# Fitting a nanobody to an Mth938-like domain-containing protein

The surface this nanobody covers on its target, an Mth938-like domain-containing protein, consists mostly of loops that mix aromatic and charged side chains. The binder meets it with its framework and its complementarity-determining regions (CDRs).

Target sequence: MRIESYEFGRIVIDGREYRNDVIIFEDHVKGDWWRREGHRLQIEDLDEIVEKKPELLIVGTGYSGLMVVPKNVEDYLNSLGIELKAMDTRKAVDLYNKVSGEKRVIAALHLTC

Starting binder: QVQLQESGGGLVQPGGSLRLSCAASGFTFSTAEMSWVRQAPGEGREWVSYISPDGDETYYADSVKGRFTIARDNVKNTLYLLMDSLKSDDTAVYYCAREEYYRRGDRYSSGRMVWGQGTQVTVSS

Predicted structure:
């Protein structure tokens, strides 16, 4: 998977456009990422990702960086052997493209605020 | 139907000021998170500022901090962007933007952004 472009509210992945929050799995993209709260990530938002047991989860916290990733979410993922890297989504896109061929990586990306 | 109508753009010299307005209809404005977004020629859309529904929380892109002020009037259903100390790099079409949400039980998915046709701001000497 390769992210070809990202702007506020729009991402292109392997030639396909998405305008909702997305999860990039190793072999496909889920075009809707359903969450309980808009600005705060919760353990319950991660069930599909944890099931895949990636080495690294990249979380894009929005173009503006306003989504909070609480300590308990980080601790939960670490307890399962999953490394977490969270940053604003423009930086998350850059990191994903750099490392996705080298590790088993999932990216969960919030596209707006 | 959701509608957003931006206005107040124009030609201004560097160092000048403008006030942009966005008239909102077709939804409950007072419960909506609102943003200003801009697009310069040949560039992707760049987020500029955010305001919470009640106006208590505001955030700005680093490129505009200290120069731009976002405000809202929930009685008039109007969003504002007060732009001071304008620079040539601020030249863009400015859009007010609202995120449309879909809900399923106690969860939601961010929907498509809704914005109007925009208003042109040109900063040149």
């Amino acid at each position: 998977m390769r992210i070809e472009s990202y702007e506020f509210g729009r991402i292109v992945i392997d030639g396909r456009e998405y305008r909702n929050d997305v999860i990039i799995f190793e072999d496909h993209v889920k075009g809707d990422w359903w969450r309980r709260e808009g600005h705060r990530l919760q353990i319950e938002d991660l069930d599909e990702i944890v099931e895949k047991k990636p080495e690294l989860l990249i979380v894009g916290t929005g173009y503006s960086g306003l989504m909070v990733v609480p300590k308990n979410v980080e601790d939960y993922l670490n307890s399962l052997g999953i490394e977490l890297k969270a940053m604003d989504t423009r930086k998350a896109v850059d990191l994903y493209n750099k490392v996705s061929g080298e590790k088993r990586v999932i990216a969960a990306l919030h596209l707006t605020c | 139907q959701v509608q957003l109508q931006e206005s107040g753009g124009g030609l201004v010299q560097p160092g000048g000021s403008l006030r942009l307005s966005c008239a909102a209809s077709g939804f409950t404005f007072s419960t909506a998170e609102m943003s200003w977004v801009r697009q310069a020629p040949g560039e992707g859309r760049e987020w500029v500022s955010y305001i919470s529904p009640d106006g208590d929380e505001t955030y700005y892109a680093d490129s505009v901090k200290g120069r731009f002020t976002i405000a809202r009037d929930n009685v008039k259903n109007t969003l504002y962007l007060l732009m001071d100390s304008l620079k040539s790099d601020d030249t863009a079409v400015y859009y007010c933007a609202r995120e449309e949400y879909y809900r399923r039980g106690d969860r939601y998915s961010s929907g498509r952004m809704v914005w109007g046709q925009g208003t042109q701001v040109t900063v040149s000497s």

All structures and binding effects here come from building and assessing interfaces by computer, not from measurement. Numbering is sequential along each chain. Each trial modifies the reference, meaning the best design so far, and is compared with it.

## Trial 1: R112Q

Binder R112, in CDR3, rests against the similarly charged target R19. Is it correct to say that the R112Q variant outperforms the reference?

Result: No, predicted performance is on par, and R112 stays. Q112 only grazes target R19 and N20, while binder R107 gains contact with target E44. Relief from repulsion may be offset by lost packing.

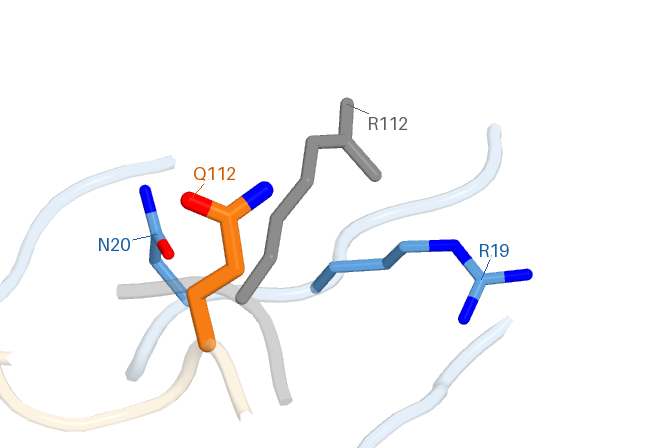
R112Q beside target R19 and N20, with the old side chain gray, the new one orange and target residues blue. In every panel, a dashed line is a polar contact in that particular model; the description keeps to bonds found in a majority of the models.

## Trial 2: S110Y

Binder S110, in CDR3, hydrogen-bonds to target D21. Weaker or stronger: the binder with S110Y?

Result: Stronger, by prediction, and this becomes the reference. Y110 pairs backbone to backbone with target D21, lies against R35, E37 and G38, and hydrogen-bonds to the G38 backbone. Tyrosine seems to span a gap that serine cannot.

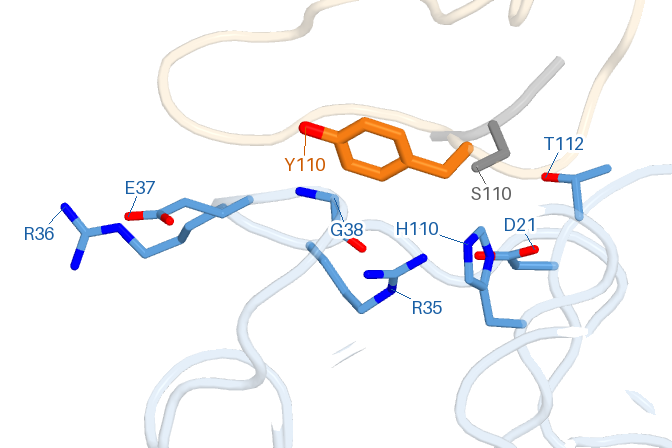
S110Y among target D21, R35, E37 and G38.

## Trial 3: S109Y

Binder S109 hydrogen-bonds to target D32 and touches W34. Could S109Y boost affinity?

Result: No, predicted binding falls. Y109 keeps target W34 but loses the D32 bond. Binder R107 also loses target R35, and binder Y110 its bond to target G38, suggesting that the bulky ring displaces the loop.

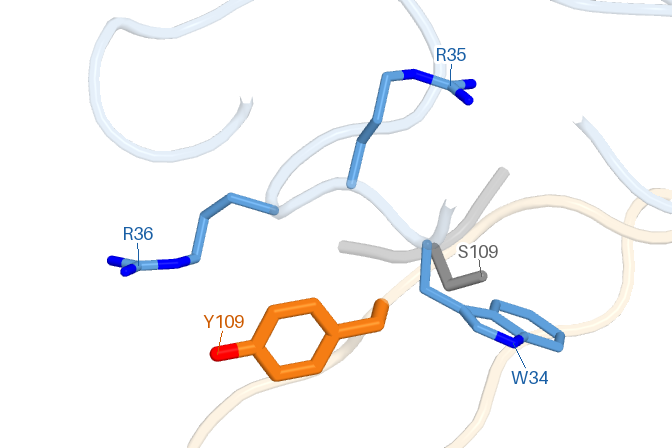
S109Y near target W34, R35 and R36, with the old binder laid onto the new pose.

## Trial 4: Y110G

Binder Y110 covers target R35, E37 and G38 and bonds to the D21 backbone. Does Y110G bring about stronger binding?

Result: No, modelled binding weakens. Glycine retains only the backbone bond. Binder Y102 gains contact with target W34, but this apparently cannot replace the ring's packing and hydrogen bonding.

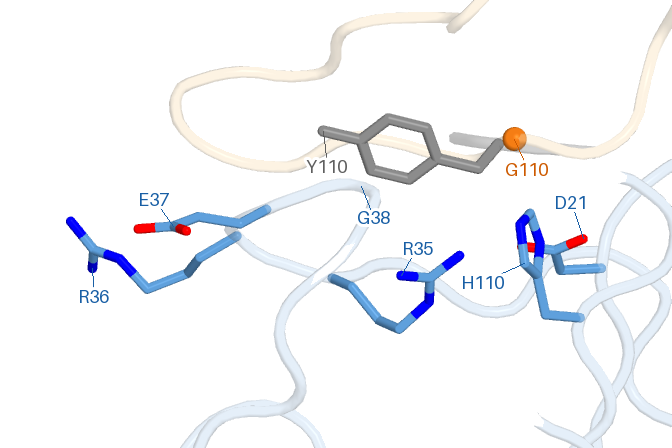
Y110G beside target D21 and the loop from R35 to G38.

## Trial 5: Y110N

Y110N puts a short amide in place of the binder ring lying along target R35, E37 and G38. How does this alter recognition?

Result: Predicted recognition worsens. N110 keeps the backbone bond to target D21 and hydrogen-bonds to target R35 and H110. These polar links seem to be worth less than the tyrosine's fit.

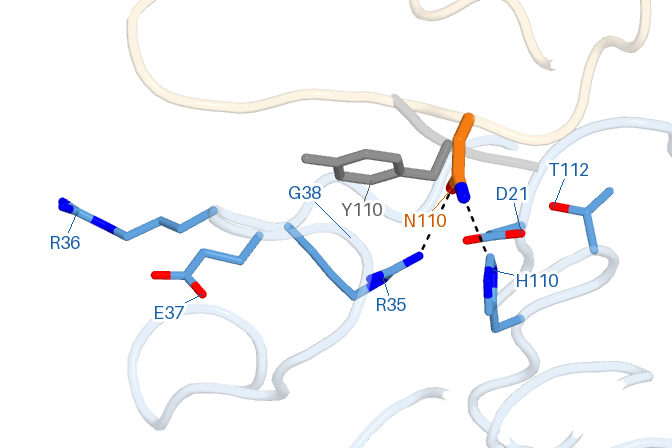
Y110N with target D21, R35, G38 and H110.

## Trial 6: E33L

Binder E33, in CDR1, hydrogen-bonds to target H39. Is it true that E33L would leave binding unaffected?

Result: No, computed binding drops sharply. L33 merely brushes target H39. Leucine's side chain cannot hydrogen-bond, so the histidine probably loses an important polar partner.

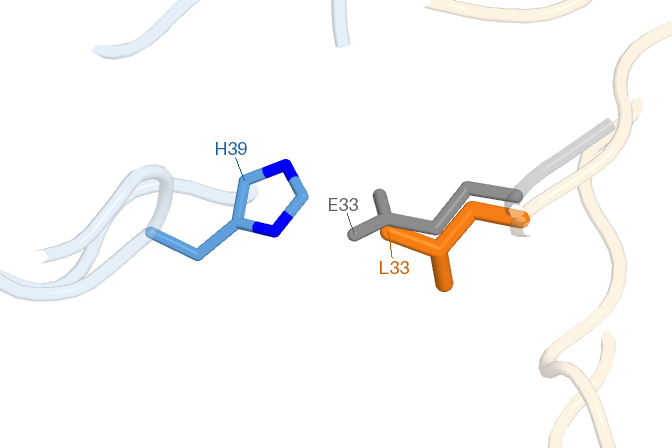
E33L next to target H39.

## Trial 7: R107S and Y110D

Binder R107 contacts target W34, R35 and the like-charged R36, while binder Y110 links target D21 to R35, E37 and G38. Does the variant with R107S and Y110D outperform the reference?

Result: No, it is predicted to underperform badly. No reliable pose emerges, so its contacts are unknown. Losing the ring and placing an acid near target D21 and E37 could hurt, but the mutations' effects cannot be separated.

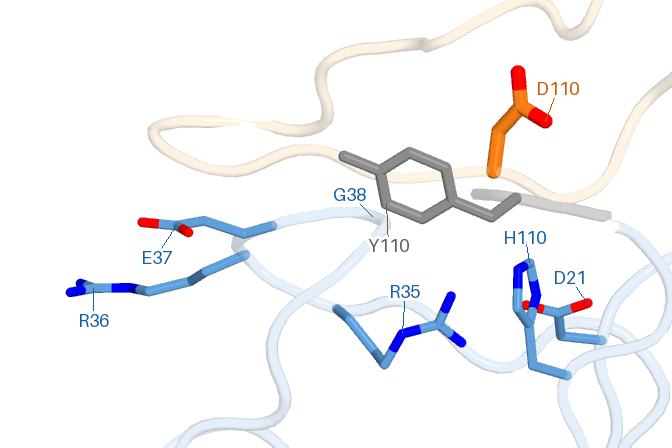
Y110D with target D21, R35, E37 and G38.

## Trial 8: E33H

E33H exchanges the binder glutamate that bonds to target H39 for a histidine. Weaker or stronger?

Result: Weaker, in the prediction. H33 makes no lasting target contact. With leucine also falling short, target H39 appears to prefer glutamate's reach and negative charge.

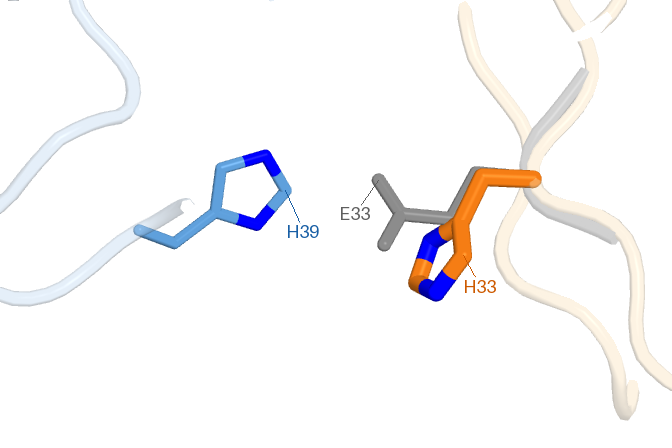
E33H next to target H39.

## Trial 9: Y50R and G111M

Binder Y50, in CDR2, sits against target H39, L66 and C113. Binder G111, in CDR3, skims target residues including N20, D21, H110 and T112. Could Y50R with G111M boost affinity?

Result: No, expected binding is far weaker, and the binder cannot be placed with confidence. Methionine may crowd a tight space, or arginine may suit the partly nonpolar patch poorly. This trial cannot distinguish the two.

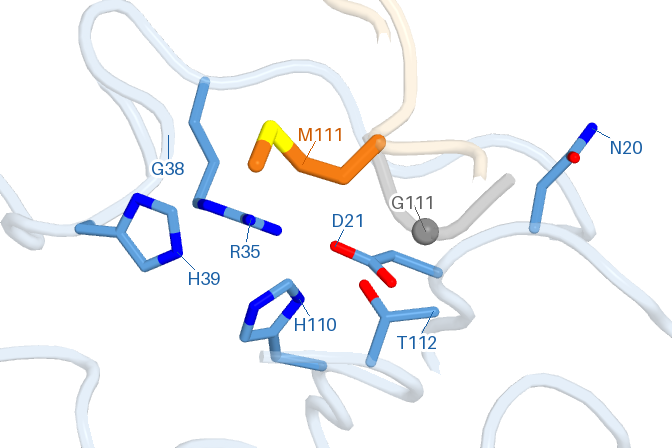
G111M among target N20, D21, H110 and T112.

## Trial 10: M113E

Binder M113, in CDR3, nestles against target F8 and T112. Does M113E bring about stronger binding?

Result: No, predicted binding matches the reference, so M113 stays. E113 gives up target F8 but touches and hydrogen-bonds to T112. Other CDR3 residues gain contacts with target N20, D32 and R36, plausibly balancing the lost hydrophobic packing.

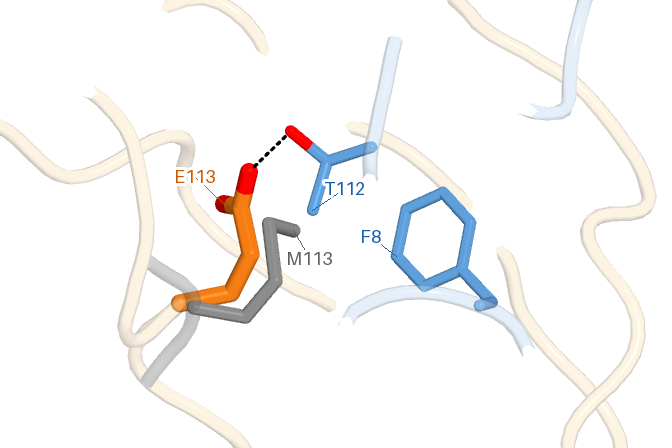
M113E beside target F8 and T112.

## Trial 11: A32Y and R107Y

Binder A32, in CDR1, has no stable target contact, while binder R107 lies along target W34, R35 and R36. How do A32Y and R107Y together alter recognition?

Result: Predicted recognition improves, and both mutations enter the reference. Y32 still makes no stable contact. Y107 keeps the arginine's packing partners and adds target E44. Binder R112 gains a salt bridge to target D32, while binder D106 loses its bridge to target R36. Removing a positive charge near R36 might help, but neither mutation can be credited alone.

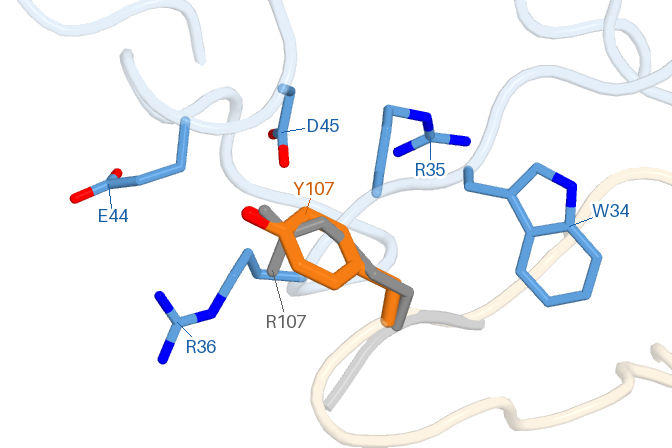
R107Y with target W34, R35, R36 and E44.

## Trial 12: Y110G

In the updated reference, binder Y110 still engages target D21, R35, E37 and G38. Is it true that Y110G would leave binding unaffected here?

Result: No, predicted binding drops. G110 keeps only the backbone bond to target D21, and binder R112 loses target N20 and D32. New contacts from binder E99 to target C113 and binder Y102 to target W34 apparently do not compensate.

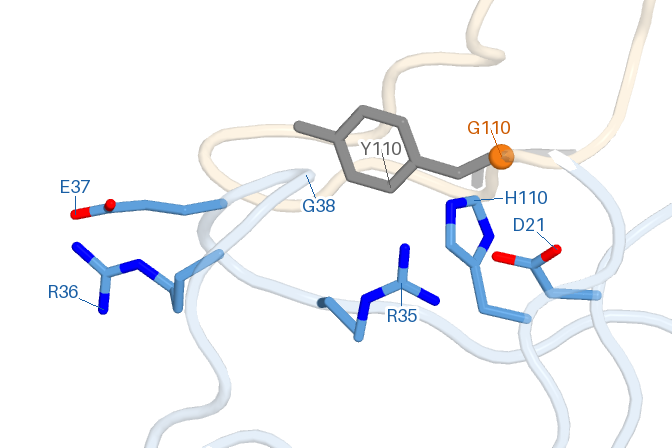
Y110G with target D21, R35, E37 and G38.

## Trial 13: Y110S

Y110S restores the binder's original serine where tyrosine covers target R35, E37 and G38. Is it correct to say that this variant outperforms the reference?

Result: No, it underperforms in the model. S110 bonds to target D21 but leaves that loop uncovered, and binder S109 and R112 lose their bonds to target D32. The ring may therefore also steady its neighbours.

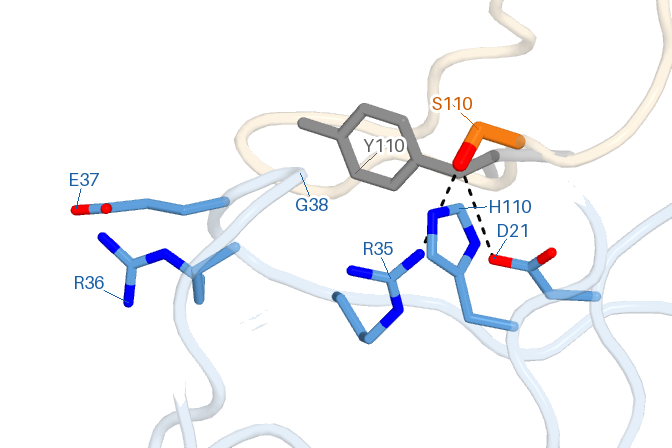
Y110S beside target D21 and the loop from R35 to G38.

## Trial 14: Y50N

Binder Y50 touches target H39, L66 and C113. Weaker or stronger: the binder with Y50N?

Result: Neither, by prediction, and Y50 stays. N50 retains target L66 and C113 but not H39, while binder Y107 gains a hydrogen bond to the target E44 backbone. An aromatic ring seems dispensable here.

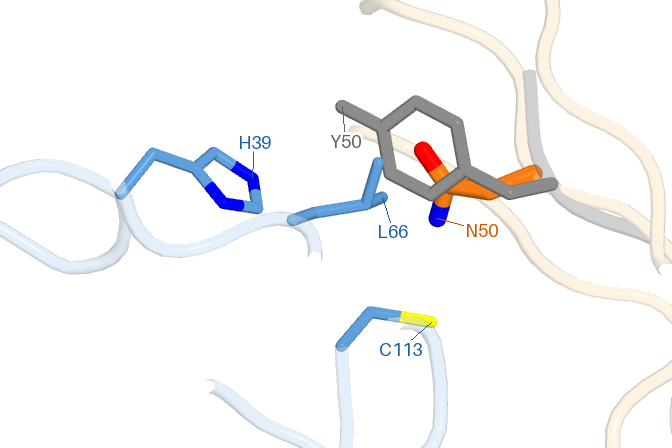
Y50N with target H39, L66 and C113.

## Trial 15: Y107R

Binder Y107 rests on target W34, R35, R36 and E44. Could the reversion Y107R boost affinity?

Result: No, expected binding stays level, and Y107 remains. R107 keeps the same partners and bonds to the target E44 backbone, while binder D106 regains its salt bridge to target R36. Either large side chain seems to serve. This hints that A32Y contributes in trial 11, though its contacts do not explain how.

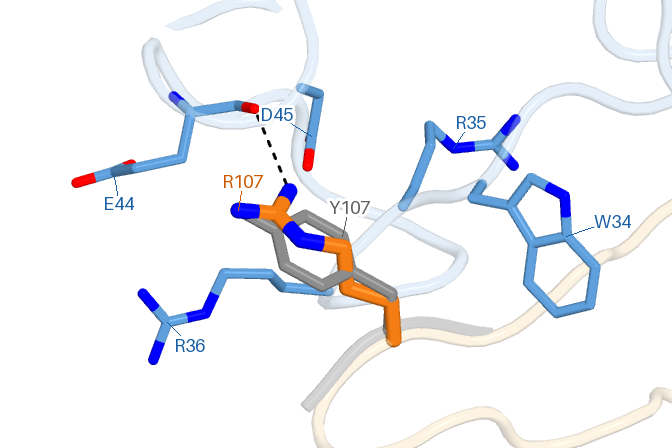
Y107R with target W34, R35, R36 and E44.

## Trial 16: R104W

Binder R104, in CDR3, leans on target W34. Does R104W bring about stronger binding?

Result: No, computed binding weakens. W104 also leans on target W34, so the contacts do not explain the loss. One possibility is that arginine offers a cation–π attraction that tryptophan cannot.

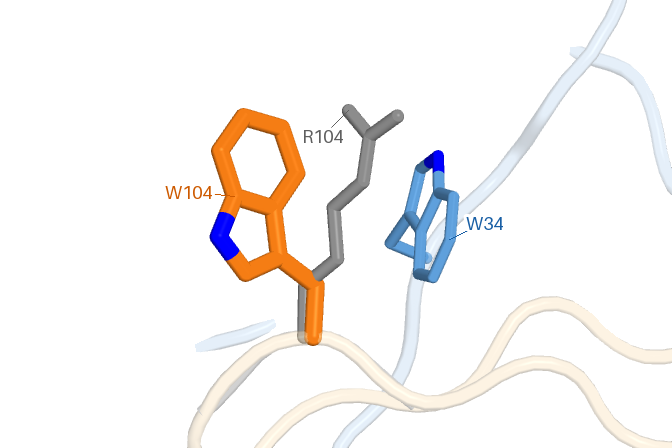
R104W against target W34.

## Trial 17: G111Q

Binder G111 lightly touches target R19, N20, D21 and T112. How does G111Q alter recognition?

Result: Predicted recognition worsens greatly. Q111 hydrogen-bonds to target N20, but binder Y110 loses target E37 and its backbone bond to D21, and binder Y107 loses target E44. A long side chain here probably wedges CDR3 away, which would also fit trial 9.

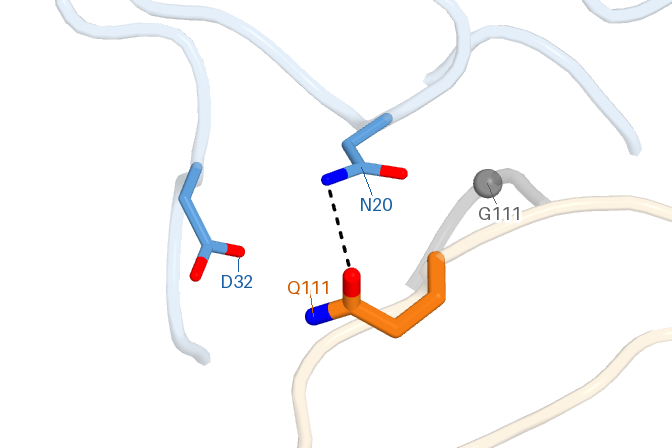
G111Q near target N20 and D32, with the old binder laid onto the new pose.

## Trial 18: Y102I

Binder Y102, in CDR3, only grazes target W34 in the reference. Is it true that Y102I would leave binding unaffected?

Result: No, predicted binding rises, and this becomes the reference. I102 settles against target W34, and binder S109 gains packing with target D32. The compact, branched side chain probably fits beside the indole better than tyrosine does.

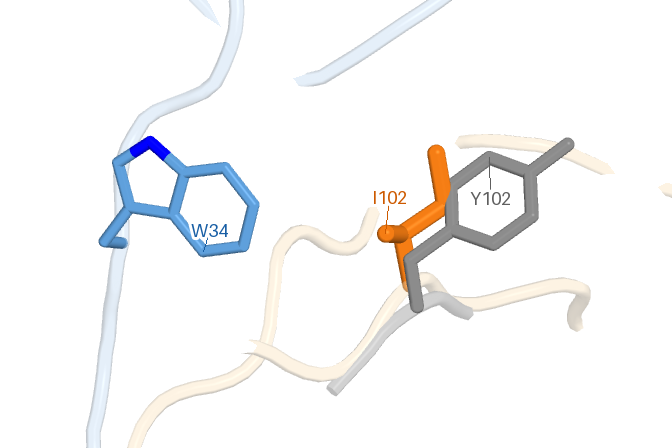
Y102I against target W34.

## Trial 19: S109T

Binder S109 hydrogen-bonds to target D32 and touches both D32 and W34. Is it correct to say that the S109T variant outperforms the reference?

Result: No, it is predicted to underperform. T109 keeps target W34 but bonds to the target W33 backbone instead of D32, and binder R112 loses target N20 and its salt bridge to D32. As with tyrosine, added bulk seems to upset this polar network.

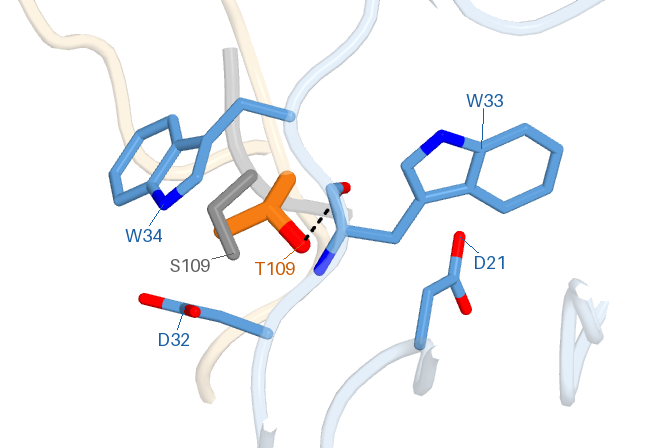
S109T among target D21, D32, W33 and W34.

## The final design

The best design, from trial 18, carries A32Y, Y102I, R107Y and S110Y. It is predicted to bind far better than the starting binder, and its interface is modelled with confidence.

Final binder: QVQLQESGGGLVQPGGSLRLSCAASGFTFSTYEMSWVRQAPGEGREWVSYISPDGDETYYADSVKGRFTIARDNVKNTLYLLMDSLKSDDTAVYYCAREEYIRRGDYYSYGRMVWGQGTQVTVSS

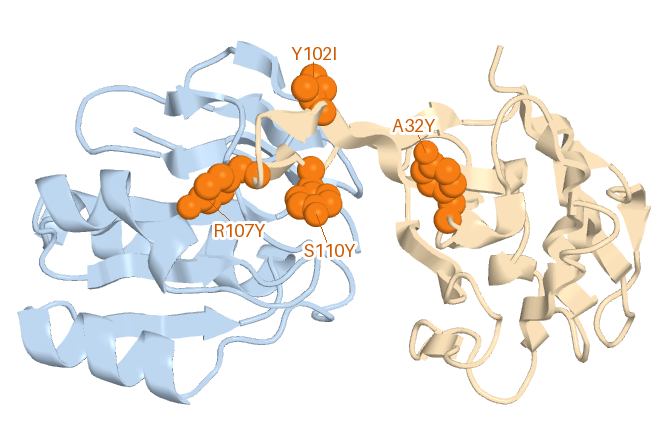
The final complex, with the target pale blue, the binder pale orange and side chains that differ from the start as orange spheres.

## What this target wants

The predictions favor a CDR3 fitted closely to target D21 and the loop from D32 to G38. Its core is binder S109, Y110 and G111: a small hydroxyl for target D32, an aromatic ring that both packs and hydrogen-bonds, and a glycine that seems to allow close approach. Around target W34, they favor isoleucine over tyrosine at binder position 102 and arginine over tryptophan at 104. Target H39 is best served by glutamate at binder position 33.

Binder framework residues V37, W47 and W115 surround target F8, and binder R45 pairs with its backbone, though no trial tests them. There is latitude at binder positions 50, 107, 112 and 113, each of which accepts a substitution with little predicted change. Binder Y32 is worth keeping, although its role is unexplained.

The predictions argue against enlarging binder positions 109 or 111, shrinking 110, or removing the acid at 33. A new hydrogen bond at one residue is not expected to help if it costs the surrounding loop its fit.